The target was a bacterial PadR family transcriptional regulator.

Target sequence: MPDDSPQLLPGTLYMLILRTLAAGPLHGYAIARRIKQCSAEVLDVEEGSLYPALNRMLLKGWLRAEWGTSETNRKARFYQLTKEGQKQLVAEARDFDQLIAAIQLVMKNA

Starting binder sequence: SPKAAVLRIFKANQEIAAEFGKSPEKFAEYFKDLLEEMAAFFPEYAEIAEKFEELVEKYGRYGAPPKFLEYLQ

The two are predicted to dock like this:
């Protein structure tokens, strides 16, 4: 993660990856680019964090991957949600929403 | 640096392989493909990916990872 730049909250990377793949398959570079674009260039996921996460998610059965050709005519591994991955996205998003709401109550009422 | 980034990725994926009971050979197969994927979009990794392939050719899938770790450090 960048040093003093805004960083992902611990435990949110999987959720963001799952969310970006909800609309269809993407290769790893495209996943990171989409997270950055959707976050107004705030969230910059480094390959050192991204690829180990993708590997673990593949092994957990949340993703599947196939080799294909990107729009720039490069060989790339495309990741896609499995049925289990879709269920995981719902669970992760719900847990995140609960946590954020709780934190906001502290910030508001403390 | 590119070597430092690959070292972090190598160690993280080695731990993941152990967690899921993958053999050293399966780790090496996966890691070769991962480096190829990275080099396709990040040219700074191309030479490092080639080195791993050379080590697999020379030492086999079982022998390449320890030699590659030496190279990265």
């Amino acid at each position: 993660m960048p040093d003093d730049s805004p960083q992902l909250l611990p435990g949110t990377l999987y959720m963001l990856i799952l969310r970006t793949l909800a609309a269809g398959p993407l290769h790893g570079y495209a996943i990171a680019r989409r997270i950055k674009q959707c976050s107004a260039e705030v969230l910059d996921v480094e390959e050192g964090s991204l690829y180990p996460a993708l590997n673990r998610m593949l092994l957990k059965g949340w993703l599947r991957a196939e080799w294909g050709t990107s729009e720039t005519n490069r060989k790339a591994r495309f990741y896609q949600l499995t049925k289990e991955g879709q269920k995981q996205l719902v669970a992760e998003a719900r847990d995140f929403d609960q946590l954020i709401a709780a934190i906001q109550l502290v910030m508001k009422n403390a | 640096s590119p070597k430092a980034a690959v070292l972090r990725i190598f160690k993280a994926n080695q731990e993941i392989a152990a967690e899921f009971g993958k053999s050293p050979e399966k780790f090496a197969e996966y890691f070769k493909d991962l480096l190829e994927e990275m080099a396709a979009f990040f040219p700074e990794y191309a030479e490092i990916a080639e080195k791993f392939e050379e080590l697999v050719e020379k030492y086999g899938r079982y022998g390449a990872p320890p030699k590659f770790l030496e190279y990265l450090q």

All structures and outcomes described here were computed, and none was measured in an experiment.

## Round 1: M38Y

With M38Y, predicted binding fell sharply relative to the starting design, which served as the baseline. Met38, in the binder's second helix, had rested against target Tyr51, but the variant could not be placed reliably on the target. A flexible methionine may have fitted beside that ring in a way that a bulky, rigid tyrosine could not. The mutation was discarded.

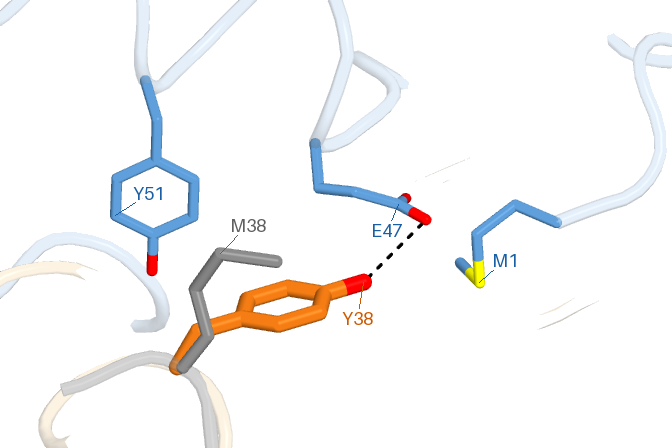
M38Y near target Met1, Glu47 and Tyr51, with the old side chain in gray, the new one in orange and target residues in blue. Only one of the repeated predictions is pictured each time, with dashes for its possible hydrogen bonds; some don't hold up in repeat predictions, and the text doesn't count them.

## Round 2: I9P

With I9P, the binder's modelled hold on the target loosened greatly. Ile9, in the binder's first helix, had lain against target Glu47 and Gly48, and no dependable binding arrangement emerged with proline. Because proline lacks a backbone amide hydrogen, it may have distorted the helix as well as removing the isoleucine contact. The baseline was retained.

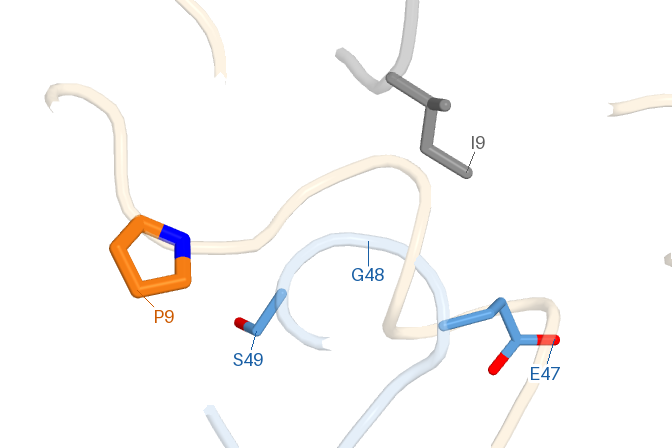
I9P near target Glu47, Gly48 and Ser49, with the variant superimposed on the baseline pose.

## Round 3: F20W

The interface after F20W was predicted to be much less stable. In the binder's first helix, Phe20 had contacted target Arg56, Leu59 and Lys60, where leucine and the aliphatic stems of the basic residues offered a nonpolar surface. The variant's position on the target was uncertain, possibly because the indole was too large for this patch. The mutation was not kept.

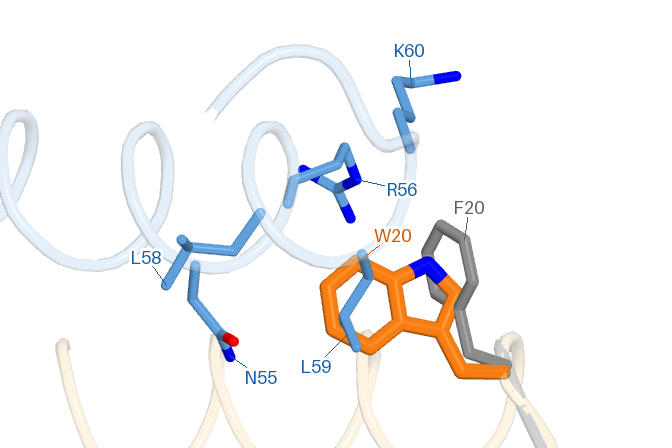
F20W superimposed on the baseline pose, near target Asn55, Arg56, Leu58, Leu59 and Lys60.

## Round 4: E37Q

The computed interaction of the E37Q variant lost considerable strength against the baseline. Glu37, in the binder's second helix, had sat among target Tyr51, Trp67 and Tyr79, forming a salt bridge with Arg77 and a hydrogen bond to Tyr79. The variant gave no trustworthy complex and was dropped. Since glutamine is similar in shape but neutral, the loss suggested that the negative charge mattered.

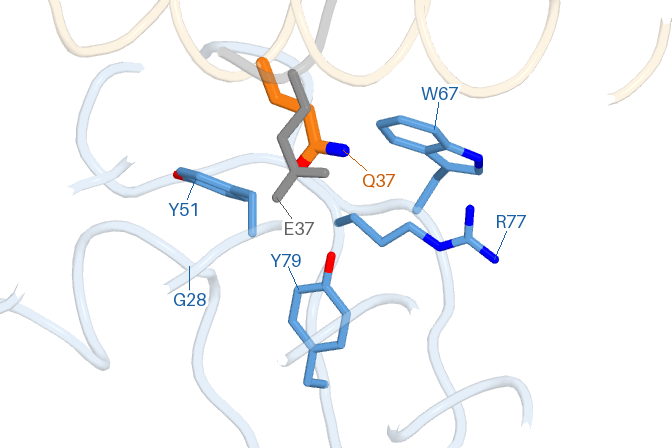
E37Q with target Gly28, Tyr51, Trp67, Arg77 and Tyr79.

## Round 5: M38E

Predicted binding went down steeply with M38E. Binder Met38 had supplied a nonpolar contact to target Tyr51, whereas the glutamate variant had no well-defined placement. Burying a carboxylate against that ring, near target Glu47, would probably be costly. Together with M38Y, this pointed to a preference for a flexible, nonpolar side chain, and methionine stayed.

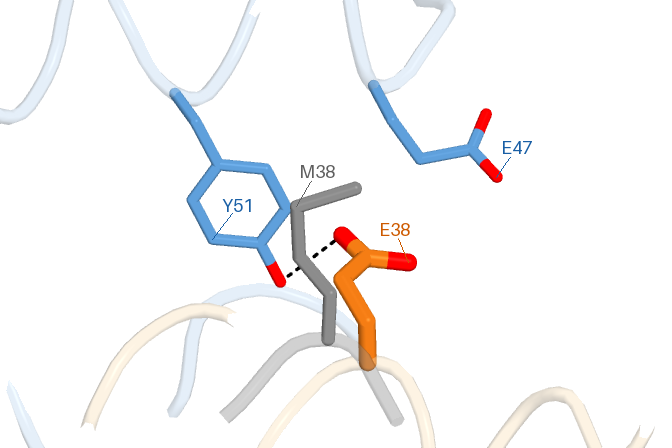
M38E beside target Glu47 and Tyr51.

## Round 6: I16M

With I16M, the binder's predicted grip on the target loosened. Ile16, in the binder's first helix, had touched target Pro52 and Arg56, and the variant's placement was too uncertain to assign new contacts. Both side chains are hydrophobic, so the compact, branched shape of isoleucine may have been what suited this site. The baseline was unchanged.

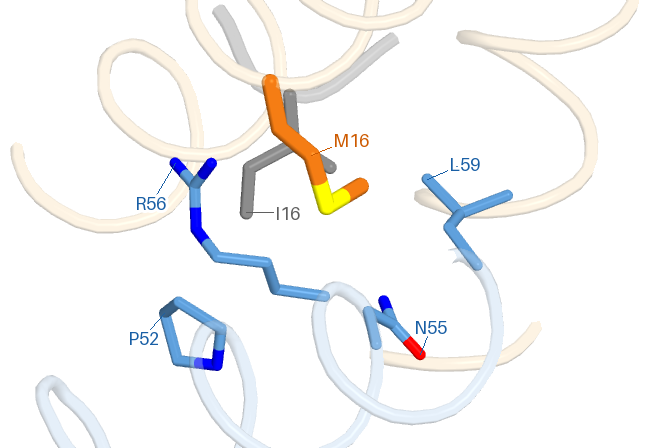
I16M with target Pro52, Asn55, Arg56 and Leu59.

## Round 7: F20Y

The modelled interface after F20Y was plausibly as stable as before. Binder Tyr20 kept the contact with target Leu59 but lacked those that phenylalanine had made with Arg56 and Lys60. Elsewhere, binder Tyr45 no longer lay against target Glu47. A single aromatic ring thus appeared acceptable with or without a hydroxyl, but there was no clear gain, and Phe20 was retained.

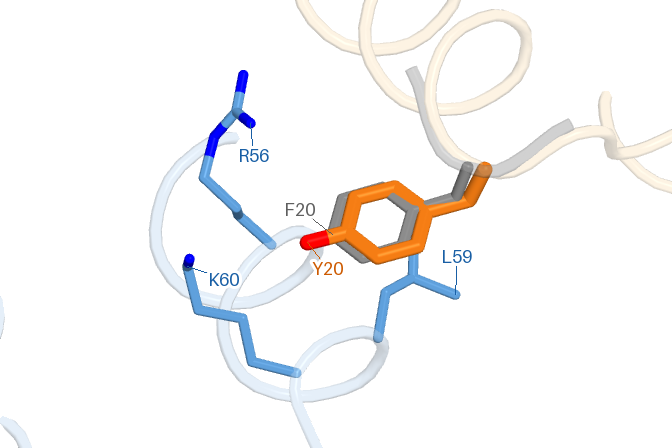
F20Y beside target Arg56, Leu59 and Lys60.

## Round 8: L34I

The L34I variant roughly kept the predicted interaction strength of the baseline. In the binder's second helix, isoleucine met target Tyr51 as leucine had. Binder Ile9 gained a contact with target Pro52, while binder Tyr30 and Glu36 lost their packing against target Asn55 and Lys75, respectively. Either aliphatic isomer seemed able to sit beside the ring, and the mutation was not carried forward.

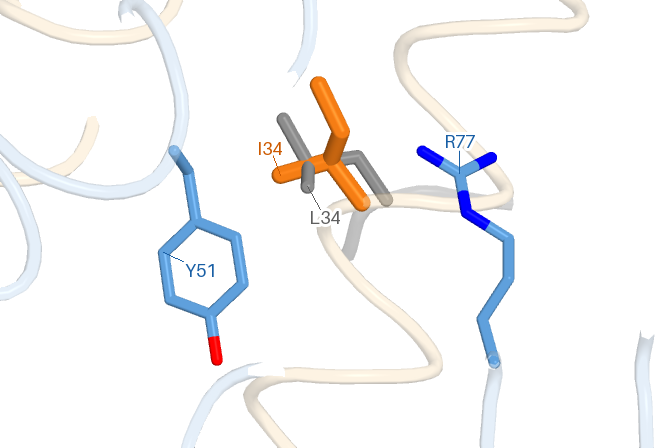
L34I near target Tyr51 and Arg77.

## Round 9: E19Y

With E19Y, computed binding dropped markedly. Glu19, in the binder's first helix, had formed a salt bridge with target Arg56, and no reliable bound arrangement was found after its replacement. Although tyrosine can stack against arginine, it cannot supply an opposite charge, which probably accounted for the loss. Glutamate was kept.

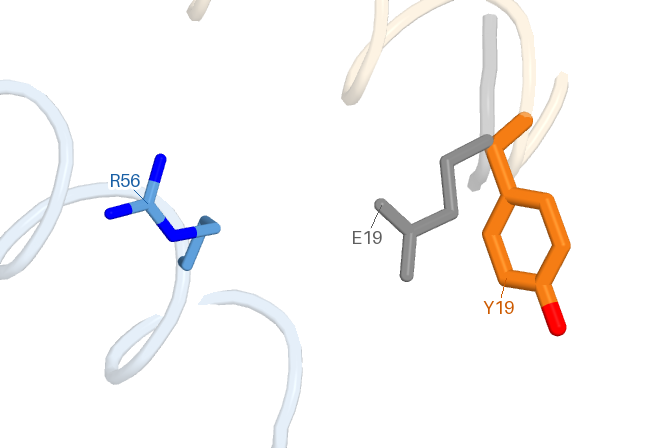
E19Y beside target Arg56.

## Round 10: E37L

The binder's expected hold on the target became far looser with E37L. Leucine could not reproduce the salt bridge from binder Glu37 to target Arg77 or the hydrogen bond to target Tyr79, and the variant's binding mode was unresolved. Despite the surrounding aromatic rings, hydrophobic contact alone appeared insufficient here. The mutation was rejected.

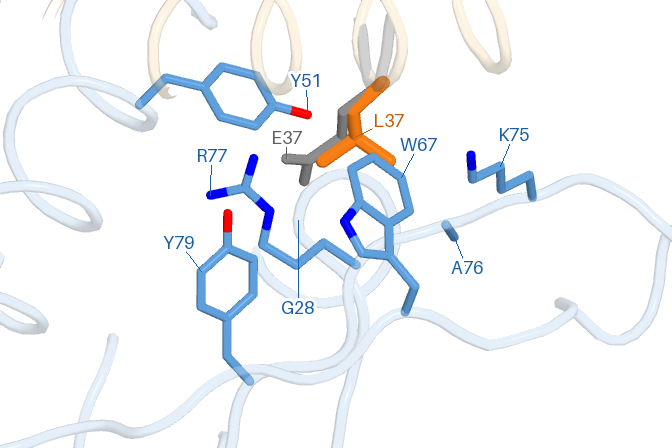
E37L superimposed on the baseline pose, with target residues including Tyr51, Trp67, Arg77 and Tyr79.

## Round 11: F20G

After F20G, the computed interface was far less stable. The mutation removed the binder ring that had covered target Arg56, Leu59 and Lys60, and the variant could not be positioned with confidence. Lost packing and the low helix propensity of glycine may both have contributed. Taken with the tryptophan and tyrosine results, this suggested that one six-membered ring was a suitable size, and Phe20 remained.

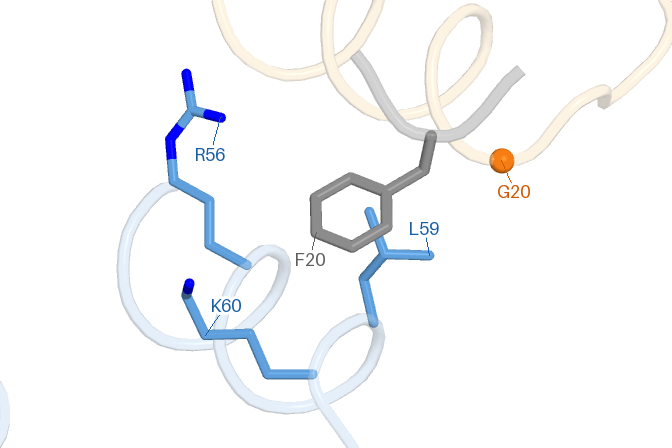
F20G with target Arg56, Leu59 and Lys60.

## Round 12: I9T

The predicted interaction of the I9T variant lost strength against the baseline. Binder Ile9 had covered target Glu47 and Gly48, but the threonine complex was too uncertain to interpret. Threonine keeps the branching of isoleucine while being smaller and more polar, so it may have covered the backbone around the glycine less well. Isoleucine was retained.

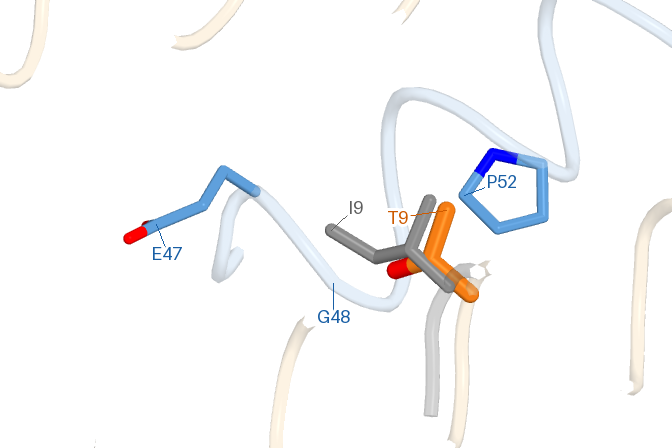
I9T near target Glu47, Gly48 and Pro52.

## Round 13: E37K

Binding was predicted to decline severely with E37K. The mutation put a positive charge where binder Glu37 had paired with target Arg77, and no credible placement resulted. Repulsion may have contributed, but neutral glutamine and leucine had also fared very poorly, making loss of the carboxylate the simplest shared explanation. The baseline stood.

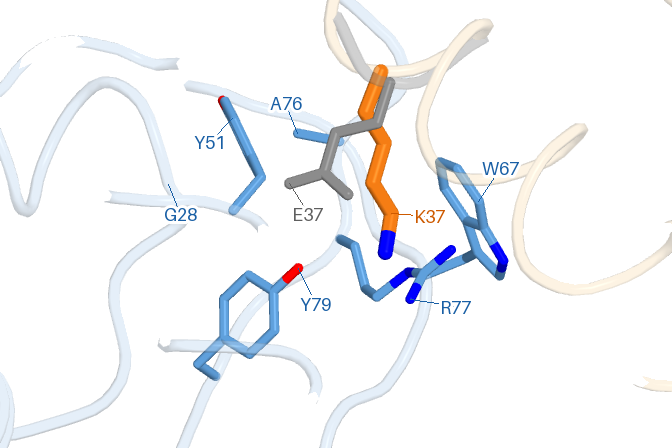
E37K superimposed on the baseline pose, with target residues including Tyr51, Trp67, Arg77 and Tyr79.

## Round 14: A12E

With A12E, the modelled hold on the target weakened. Ala12, in the binder's first helix, had touched target Pro52, whereas glutamate formed a salt bridge with target Arg56. Binder Ile9 exchanged its contact with target Glu47 for one with Pro52, and binder Ile16 exchanged target Pro52 for Leu59. The new ion pair apparently did not compensate for disturbing the close fit allowed by alanine, and the mutation was dropped.

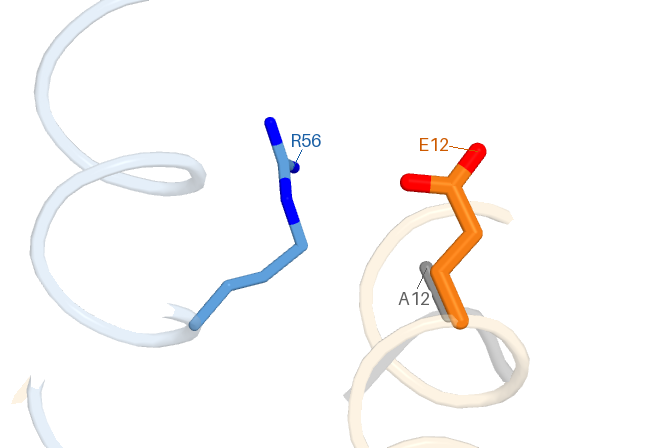
A12E beside target Arg56, with the baseline binder superimposed on the new pose.

## Round 15: L34T

The interface after L34T was predicted to be much more stable. Binder Thr34 preserved the contact that leucine had made with target Tyr51 and added a hydrogen bond to target Arg77. Since the similarly branched isoleucine had made little difference, the hydroxyl was a likely contributor, although smaller size may also have helped.

Other contacts shifted as well. Binder Ile9 reached target Pro52, binder Tyr30 moved from target Asn55 to Leu59, and the packing of binder Glu36 moved from target Lys75 to Trp67. Binder Asn13 lost its hydrogen bond to target Asn55. The L34T variant became the baseline.

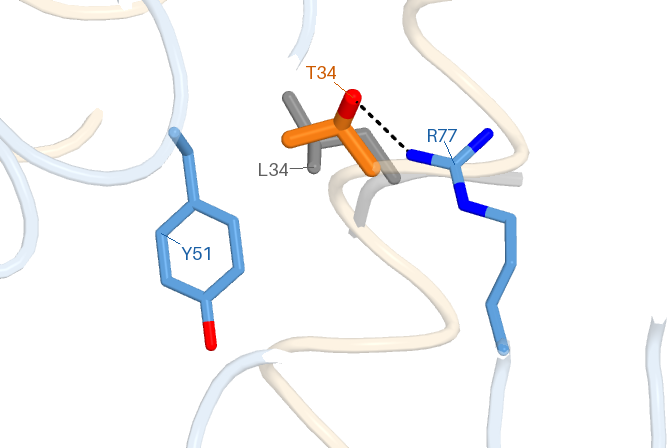
L34T near target Tyr51 and Arg77.

## Round 16: A40V

The A40V variant had about the same computed interaction strength as the new baseline. Ala40, in the binder's second helix, had made a backbone hydrogen bond to target Arg74. Valine kept this bond and added contacts with target Arg74 and Lys75. These brought no evident benefit, perhaps because such long, flexible side chains offered little firm nonpolar surface. The mutation was not adopted.

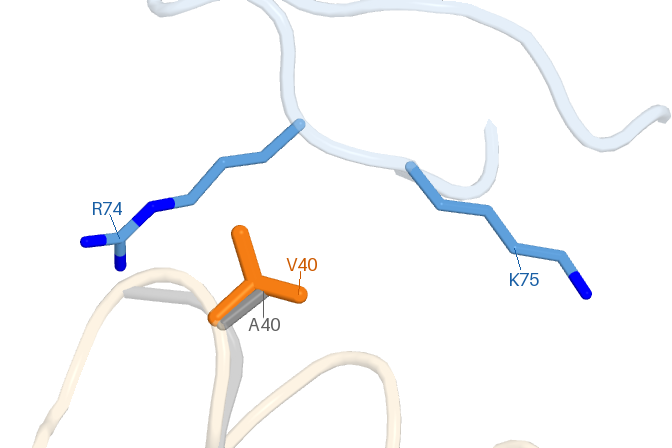
A40V beside target Arg74 and Lys75.

## Round 17: F41R

Predicted binding went down with F41R. Phe41, in the binder's second helix, had nestled against target His27, Tyr29 and Ala76. Of these, arginine retained only Tyr29, and although it made a backbone hydrogen bond to target Arg74, it also brought a positive charge close to that residue. Target Trp67 gained a contact with binder Glu37 and lost one with Asp33, while binder Asn13 and Phe42 lost contact with target Asn55 and Glu47, respectively. Poorer packing and charge repulsion were plausible causes, and phenylalanine was kept.

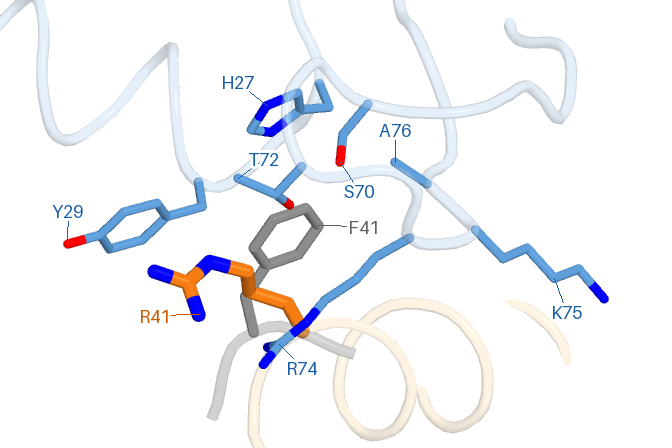
F41R with target residues including His27, Tyr29, Arg74 and Ala76.

## Round 18: F42Q

With F42Q, the binder's predicted hold on the target tightened. Phe42, in the loop after the binder's second helix, had rested against target Tyr29 and Glu47. Glutamine preserved both contacts and added a hydrogen bond to Glu47, suggesting that an amide suited this carboxylate better than a phenyl ring did. Binder Ile9 also gained a contact with target Tyr51, as did binder Met38 with target Glu47. The mutation joined L34T in the baseline.

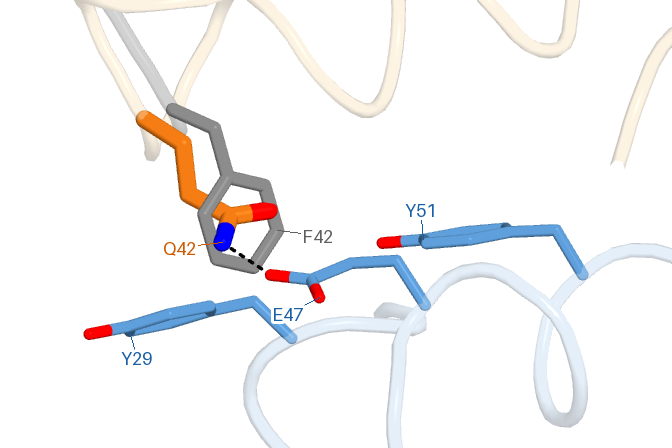
F42Q near target Tyr29, Glu47 and Tyr51.

## Round 19: R8K

After R8K, the modelled interface was plausibly about as stable as before. Arg8, in the binder's first helix, had formed a salt bridge with target Glu46, whereas lysine lay against target Gly48. Either the ion pair contributed little or the new contact offset its loss. Arginine was retained.

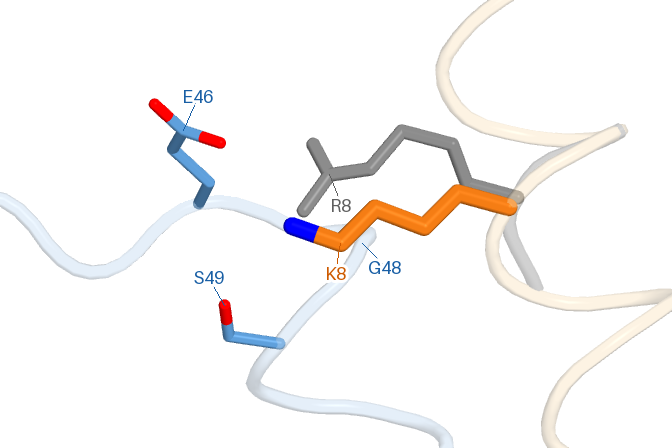
R8K with target Glu46, Gly48 and Ser49.

## Final design

The best design carried L34T and F42Q. It was predicted to bind far better than the starting design, and its interface was modelled with confidence.

Final binder sequence: SPKAAVLRIFKANQEIAAEFGKSPEKFAEYFKDTLEEMAAFQPEYAEIAEKFEELVEKYGRYGAPPKFLEYLQ

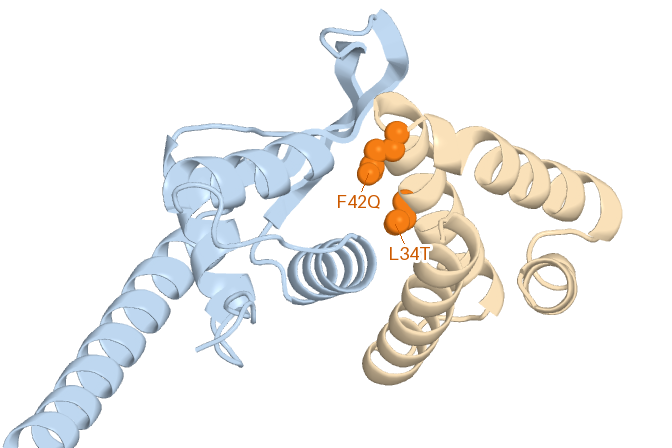
The whole final complex, with the target in pale blue, the binder in pale orange and the side chains from L34T and F42Q as orange spheres.

## What the predictions favored

The predictions favored polar partners for the target's charged groups, provided that the surrounding packing was preserved. At target Arg77, Tyr51 and Tyr79, this meant glutamate at binder position 37 and a small hydroxyl-bearing residue, threonine, at 34. In the final model, binder Glu37 also hydrogen-bonded to the backbone of target Gly28, and binder Asp33 formed a further salt bridge with Arg77. Likewise, target Arg56 was best served by glutamate at binder position 19, and target Glu47 by glutamine at 42.

The binder's nonpolar positions appeared to need particular shapes. The favored residues were isoleucine at 9 and 16 and a small alanine at 12, all around target Pro52, and a flexible methionine at 38 against target Tyr51. Phenylalanine or tyrosine suited binder position 20 over target Leu59, and phenylalanine suited 41 beside target His27 and Tyr29. Binder positions 8 and 40 each tolerated the one conservative mutation tried.

The predictions argued against removing the binder's negative charge at 19 or 37, introducing charge at 12, 38 or 41, and placing proline at 9 or glycine at 20. They also disfavored bulkier rings at 20 and 38, and even modest departures from isoleucine at 9 and 16. An added salt bridge or hydrogen bond was not sufficient in itself, as the favored mutations were those whose new side chain made a polar bond while keeping the contacts of the old one.